# A nanobody against a bacterial FeS cluster biogenesis domain

## The starting complex

The target is a bacterial FeS cluster biogenesis domain-containing protein, and the binder is a 120-residue nanobody, numbered sequentially along its chain. All structures and binding outcomes here come from computation rather than experiment.

Target: MQTPTVKISKKAKAFIEEKKITDATFDLQELDVAGCCVGVAKEIQTVYRAPADASGYRYFHVDGFHIFVSRKIRILGPLTLTTEGLLWPKRLILDGATVPI

Starting nanobody: EVQLVESGGGLVQAGGSLRLSCAASGFTSYIDSMTWYRQAPGKEREWVAAIFRNGGKFYADSVKGRFTISRDNSKNTVYLQMNSLKPEDTAVYYCNVHVETEYYPDEEYWGQGTQVTVSS

This is the structural model for those sequences.
Amino acid sequence: MQTPTVKISKKAKAFIEEKKITDATFDLQELDVAGCCVGVAKEIQTVYRAPADASGYRYFHVDGFHIFVSRKIRILGPLTLTTEGLLWPKRLILDGATVPI
Amino acid sequence: EVQLVESGGGLVQAGGSLRLSCAASGFTSYIDSMTWYRQAPGKEREWVAAIFRNGGKFYADSVKGRFTISRDNSKNTVYLQMNSLKPEDTAVYYCNVHVETEYYPDEEYWGQGTQVTVSS
């Protein structure tokens, strides 16, 4: 039986050290679409602090970095913490996690 | 048969201490987290403290510095040491367990609860 693990990529390590962050929380966020009534868009939001209420999260501790993943987020396989962003600003993301349908 | 059994509740005067236990048995998968919740009469259930399989411990602001969660590494038992108890801590305390499965663990179990009453 495999337990999900999180690997921290070189990109993520560099970002973490540059920004001097110790925690990341990945939450499911509903997008506010002004006046739109067709479906509710969802995305994974990244917040650089521990949640105030840990009960709804999976918790991982890797190389001194604390990672909280909402239990509402679907994990598809092994997780990799990396960075992604168009030009600015960059943010931490989890490869292997996705929004539920 | 999966069972969660809380114990250690009771009546105590303000300023006193109690130690709650939650014993988990019958689980065939790994337990990801064990969490204490509480519910006072007429109020919504409130998160208190959580301990994760990897040892991470987290507390609600209302109990930080007074409550300590811990686990017996040889078994699936978790404890909540409650010090400096206040009348506001009066509630039924529930043990909650999330069970890890492959990549999408979503099994949740609740105990029956144990009453804690703090007199002023």
């Amino acid at each position: 039986m495999q337990t999900p693990t999180v690997k921290i990529s070189k990109k993520a390590k560099a970002f973490i050290e540059e920004k001097k962050i110790t925690d990341a929380t990945f939450d499911l966020q509903e997008l506010d679409v002004a006046g739109c009534c067709v479906g509710v868009a969802k995305e994974i939001q990244t917040v650089y602090r521990a949640p105030a209420d840990a009960s709804g999260y999976r918790y991982f501790h890797v190389d001194g970095f604390h990672i909280f993943v909402s239990r509402k987020i679907r994990i598809l396989g092994p997780l990799t913490l990396t960075t992604e962003g168009l030009l600015w600003p960059k943010r931490l993301i989890l490869d292997g996690a996705t929004v539920p349908i | 048969e999966v069972q969660l059994v809380e114990s250690g509740g009771g009546l105590v005067q303000a300023g006193g201490s109690l130690r709650l236990s939650c014993a988990a048995s019958g689980f065939t998968s790994y337990i990801d987290s064990m969490t204490w919740y509480r519910q006072a009469p007429g109020k919504e259930r409130e998160w208190v403290a959580a301990i994760f399989r990897n040892g991470g411990k987290f507390y609600a602001d209302s109990v930080k510095g007074r409550f300590t969660i811990s686990r017996d590494n040889s078994k699936n038992t978790v404890y909540l040491q409650m010090n400096s108890l206040k009348p506001e801590d009066t509630a039924v305390y529930y043990c909650n367990v999330h069970v890890e499965t492959e990549y999408y663990p979503d099994e949740e179990y609740w105990g029956q609860g144990t009453q804690v009453t703090v007199s002023s």

In CDR1, the binder's D32 forms a salt bridge with target R71, and S33 hydrogen-bonds to the same arginine. In CDR2, F52, N54 and F58 gather around Y59 on a target strand. Framework residues Y37 and W47 meet the target loop from A52 to S55. CDR3 places H98 against target R71, E100 against target T3, and Y103 and Y104 along target P4, R74, I75 and G77. This design is the first lead, and every mutation below is in the binder.

## The CDR2 face and the contact with target R71

G56D/E102D is predicted to impair binding severely. Before mutation, G56 only grazes target Y59, and E102 brushes target M1 and Q2. Afterward, the model finds no reliable pose. Such faint contacts do not explain the loss, though aspartate may be unable to adopt a backbone shape that glycine allows in CDR2.

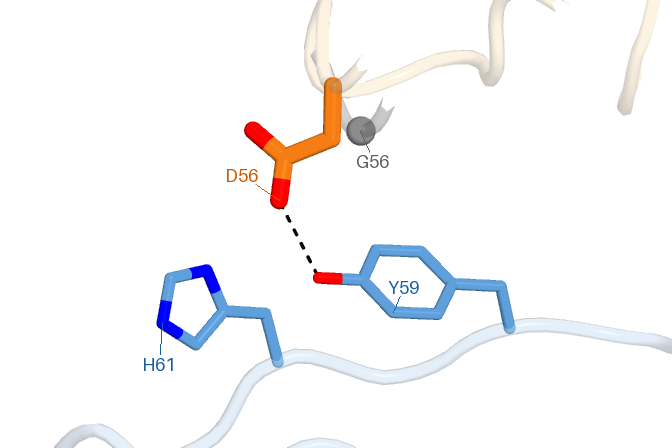
G56D near target Y59 and H61, with the old side chain in gray, the new one in orange and target residues in blue. These views use one predicted model apiece and draw its polar contacts as dashes; the text follows the consensus of the predictions, so the two can differ.

D32E/F58Q brings a large predicted loss, again without a convincing complex. Glutamate keeps the charge that pairs with target R71 but carries it farther from the backbone. Glutamine replaces a ring lying against target A54, Y59 and F68 with a flexible polar chain. The lost ring packing is a plausible cause, but so is a misplaced charge.

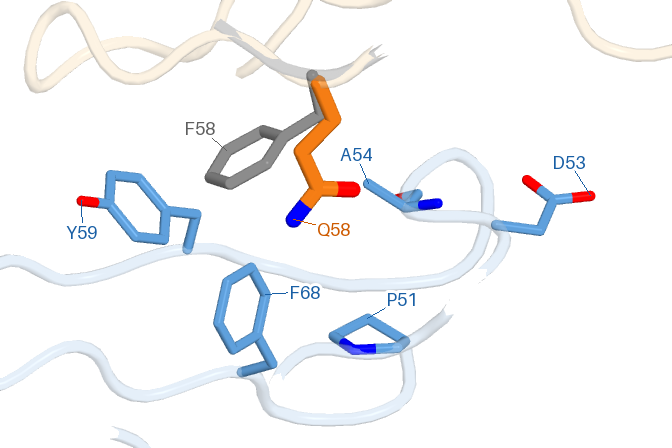
F58Q laid onto the earlier design's pose, near target A54, Y59 and F68.

With D32L/Y104W, computed binding falls steeply and the placement of the nanobody becomes uncertain. Leucine cannot form the salt bridge to target R71, and tryptophan needs more room than the tyrosine resting on target R74. Both designs that replace D32 fare poorly, which suggests a role for aspartate, although each carries a second mutation.

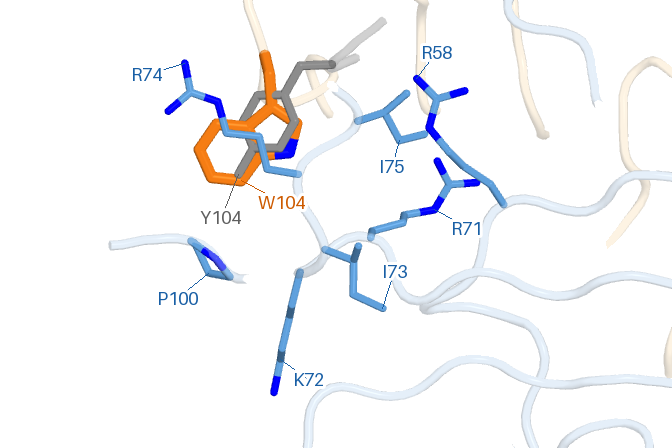
Y104W laid onto the earlier design's pose, near target R71, R74 and I75.

F52H/N54T is far less likely to bind, by the model, which cannot settle on a pose. In the current lead, F52 covers target A54, R58 and Y59, while N54 rests on Y59 and hydrogen-bonds to its backbone. Histidine offers a smaller, more polar ring, and threonine may be too short to make that bond. The starting design remains the lead.

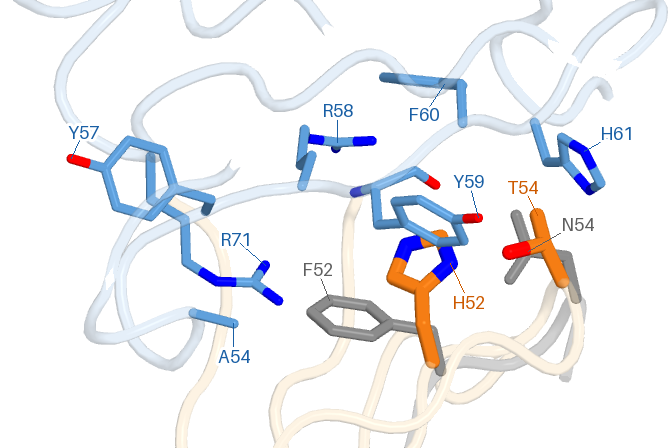
F52H/N54T laid onto the earlier design's pose, near target A54, R58 and Y59.

## CDR3 and target R58

H98W/E100D is predicted to improve binding. Histidine lies against target R71, whereas the broader tryptophan reaches R58 as well. At position 100, glutamate's packing on target T3 gives way to a salt bridge between aspartate and target R58. Arginine can pair with an acid or lie against an aromatic face, so the gain may come from either new contact with R58. Both mutations enter the current lead.

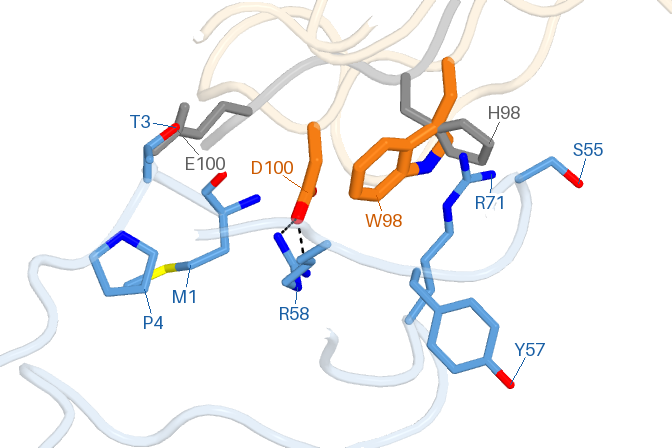
H98W/E100D with target T3, R58 and R71.

Computed binding rises again with Y30V/D100Y. Neither tyrosine nor valine at position 30 holds a steady contact. Y100 gives up the newly formed salt bridge and instead spreads across target T3, P4 and R58. Hydrogen bonds also appear from binder Y37 to target D53, from W98 to the backbone of target S55, and from the T101 backbone to target R58.

A ring joining the target's N-terminal segment to its strand may be worth more than an exposed charge pair, though an indirect effect of V30 is possible. This design becomes the current lead.

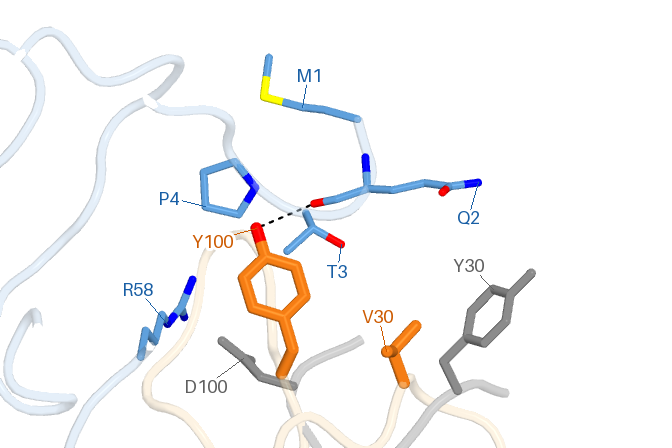
Y30V/D100Y with target Q2, T3, P4 and R58.

F52P/Y100E sharply diminishes predicted binding and leaves no trustworthy pose. It removes the ring on target A54 and Y59 together with the ring on target T3, P4 and R58. Proline also constrains the CDR2 backbone. Glutamate at position 100 is compatible with a bound pose in the starting design, so its return alone may not account for the collapse.

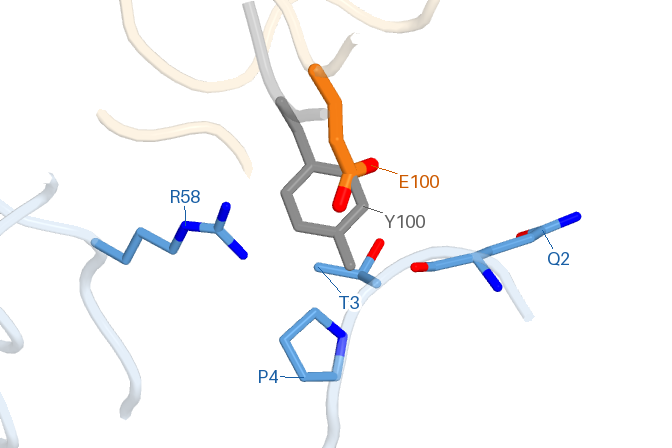
Y100E laid onto the earlier design's pose, near target T3, P4 and R58.

For F52Y/D106P, the result is a large predicted loss. F52 lies on target A54 and Y59, while the tyrosine packs along target Y57 to Y59 and hydrogen-bonds to the backbone of A54 and Y57. Meanwhile, D106 has salt bridges with target R58 and R71 in the current lead, and proline merely rests against R71. Lost charge pairing could matter, as could the cost of burying a hydroxyl. New hydrogen bonds do not guarantee a better design.

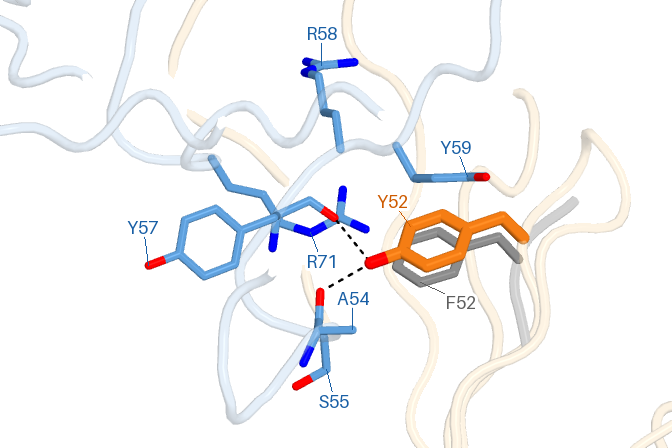
F52Y with target A54, Y57, R58 and Y59.

P105E/E107Y is predicted to boost binding. Neither position touches the target steadily, before or after. Elsewhere, binder Y37 and W47 gain packing on target S55, and F52 on target R58. Binder T35 leaves S55, and the hydrogen bonds from Y37 to target D53 and from W98 to target S55 disappear.

These exchanges offer no clear explanation, but removing a proline may let CDR3 settle differently. Both mutations are carried forward in the current lead.

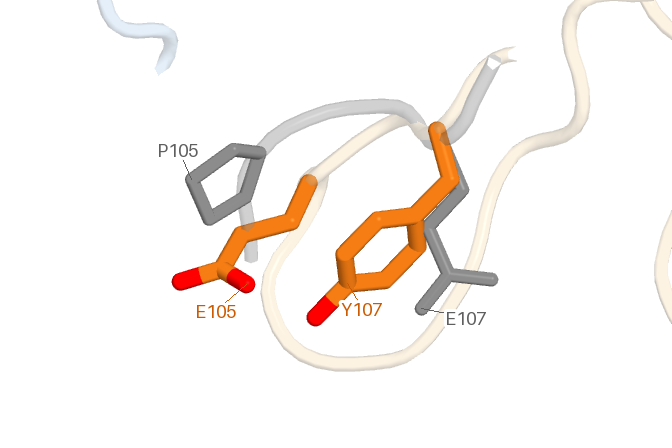
P105E/E107Y with the old binder laid onto the new pose and no target residue close enough to be drawn.

## The aromatic contacts of CDR2 and CDR3

Computed binding drops heavily with F58Y/Y104N, and no dependable pose emerges. In the current lead, Y104 lies between two target segments, Q2 to P4 and I75 to G77, an area that a small asparagine could hardly cover. F58Y adds a hydroxyl to the ring against target A54, Y59 and F68. Either mutation could be responsible.

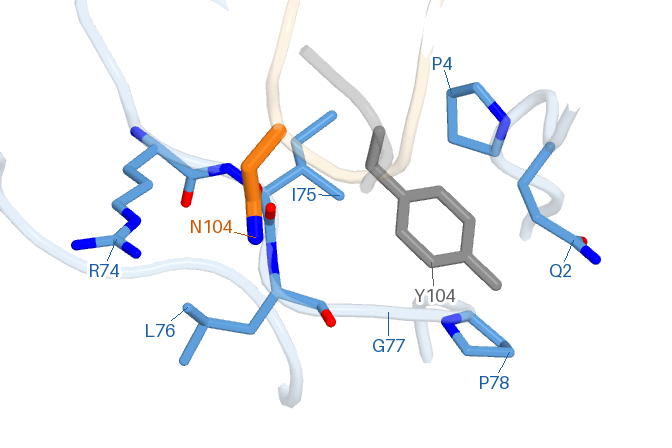
Y104N laid onto the earlier design's pose, near target Q2, P4, I75, L76 and G77.

F58I/Y100A also gives a large predicted loss, with the complex left poorly defined. Isoleucine is hydrophobic, but its branched shape cannot copy a flat ring against target Y59 and F68. Alanine removes nearly all of the side chain spanning target T3, P4 and R58. Shape and area probably matter here as well as hydrophobicity.

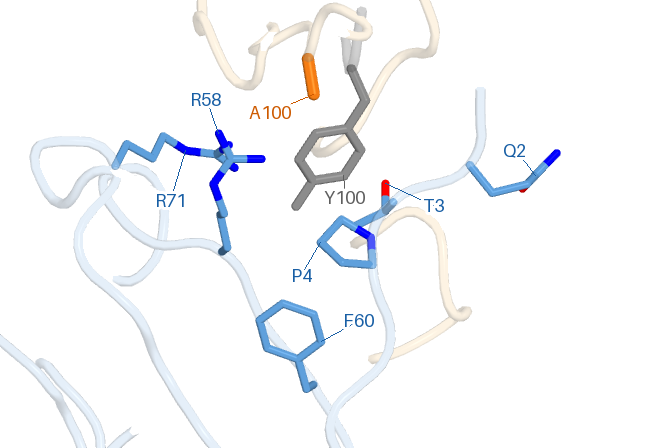
Y100A with target T3, P4 and R58.

N54Y/Y100F is predicted to impair binding greatly. Y54 keeps the asparagine's contact with target Y59, adds F60 and hydrogen-bonds to the backbone of target P4. F100 retains the tyrosine's partners and also reaches target I75. However, binder F52 loses target R58, and Y104 loses target Q2 and T3. The bulkier residue at 54 may displace its neighbors, although the missing hydroxyl at 100 cannot be ruled out.

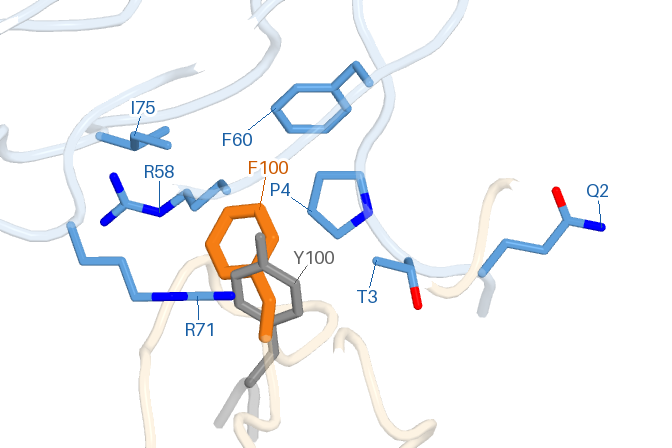
Y100F with target T3, P4, R58 and I75.

By the model, V30A/F58Y is much less likely to bind. V30 rests on target T3 in the current lead, while alanine only skims target M1. Y58 keeps target A54 and F68 but loses Y59. Binder F52, Y100 and Y104 also shed contacts with target R58, T3 and Q2, respectively. Both designs containing F58Y fall far behind, hinting that even an added hydroxyl suits this patch poorly, though the mutation is never tested alone.

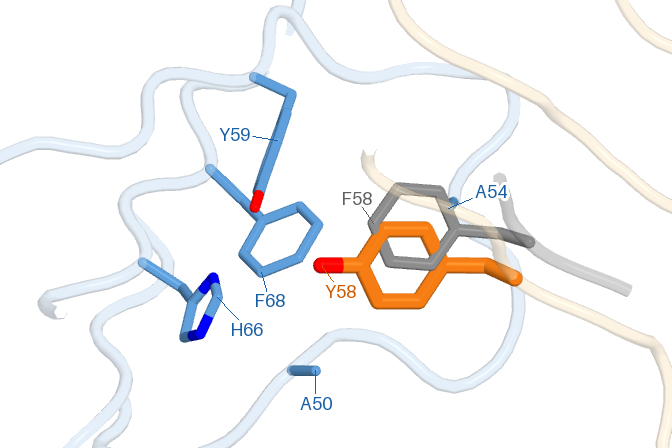
F58Y with target A54, Y59 and F68.

## The target's arginines and N-terminal edge

S29L/D106P leaves predicted binding essentially unchanged. Position 29 trades target M1 for Q2. Proline again gives up the salt bridges of D106, but this time binder D32 pairs with target R58 and Y100 hydrogen-bonds to target R71, perhaps compensating. V30 and Y100 lose target T3, and Y37 loses its packing on target S55.

D106 thus appears replaceable in this setting. That casts suspicion on F52Y in the earlier F52Y/D106P design, although the two start from different leads. The current lead stays as it is.

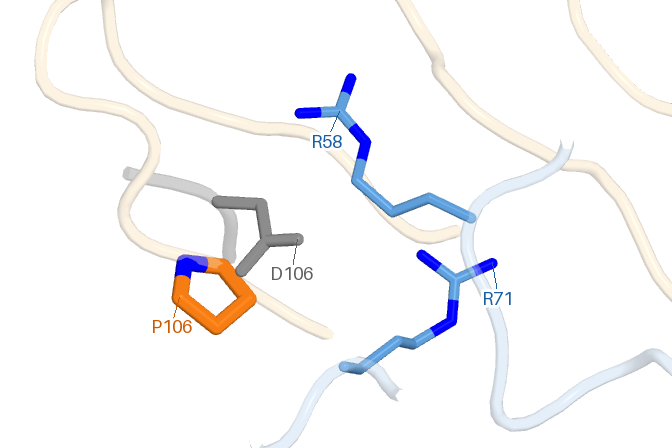
D106P with target R58 and R71.

S33A/Y100D produces a steep fall in computed binding. Alanine cannot keep serine's hydrogen bond to target R71. D100 makes no lasting contact, where tyrosine covers target T3, P4 and R58. Binder V30 and Y104 also come away from target T3, and Y104 from Q2. The salt bridge that D100 forms in an earlier lead does not return, so its value seems to depend on the surrounding residues.

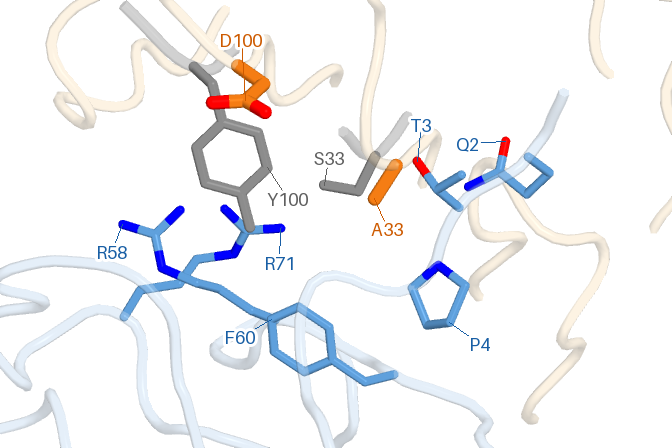
S33A/Y100D with target T3, P4, R58 and R71.

N54L/T101K is predicted to diminish binding substantially. Leucine contacts target F60 instead of the asparagine's partner, Y59. T101 lightly touches target M1 and Q2, and lysine brushes only M1. Binder Y100 loses target R58, while Y104 loses target Q2 and L76. Leucine may shift CDR2, or lysine may bring an unwelcome positive charge to the loop facing the target's arginines.

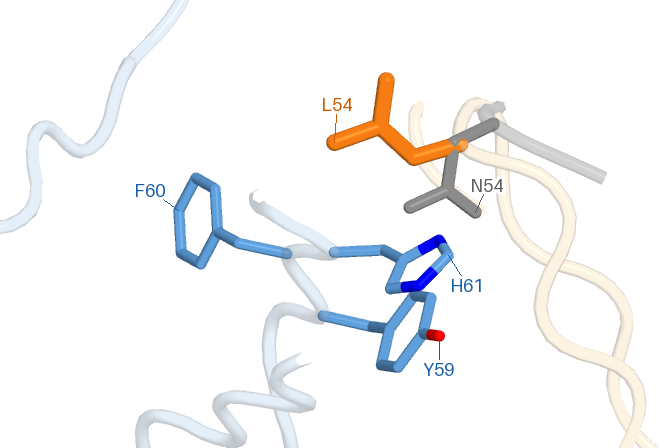
N54L with target Y59, F60 and H61.

## The interface as a whole

The best design is the lead reached with P105E/E107Y, which differs from the start by Y30V/H98W/E100Y/P105E/E107Y. It is predicted to bind far better than the starting nanobody, with moderate confidence in the modelled interface.

Final nanobody: EVQLVESGGGLVQAGGSLRLSCAASGFTSVIDSMTWYRQAPGKEREWVAAIFRNGGKFYADSVKGRFTISRDNSKNTVYLQMNSLKPEDTAVYYCNVWVYTEYYEDYEYWGQGTQVTVSS

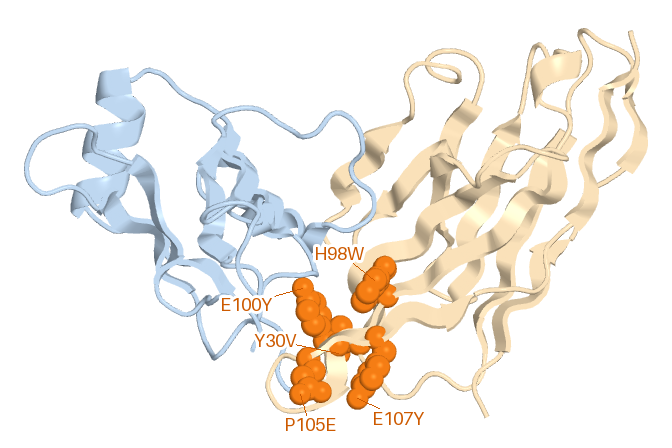
The final complex, with the target in pale blue, the binder in pale orange and side chains that differ from the start as orange spheres.

The predictions favor aromatic coverage of this target. Binder F52 and F58 cover the patch around target Y59 and F68, with the compact, polar N54 beside them and framework Y37 and W47 on the adjoining loop. In CDR3, W98 rests on target R71, Y100 spans target T3, P4 and R58, and Y104 links the target's N-terminus to its I75 to G77 loop.

Around the target's arginines, the model favors short acidic or hydrogen-bonding partners: D32 and S33 for R71, and the apparently replaceable D106 for R58 and R71. It also favors E105 and Y107 as a pair, despite their lack of steady target contact.

Because the mutations come in pairs, the cautions are inferences. The predictions argue against shrinking the rings at binder positions 52, 58, 100 and 104, adding hydroxyls at 52 or 58, placing large hydrophobic residues at 54, and removing the polar partners of target R71 from CDR1.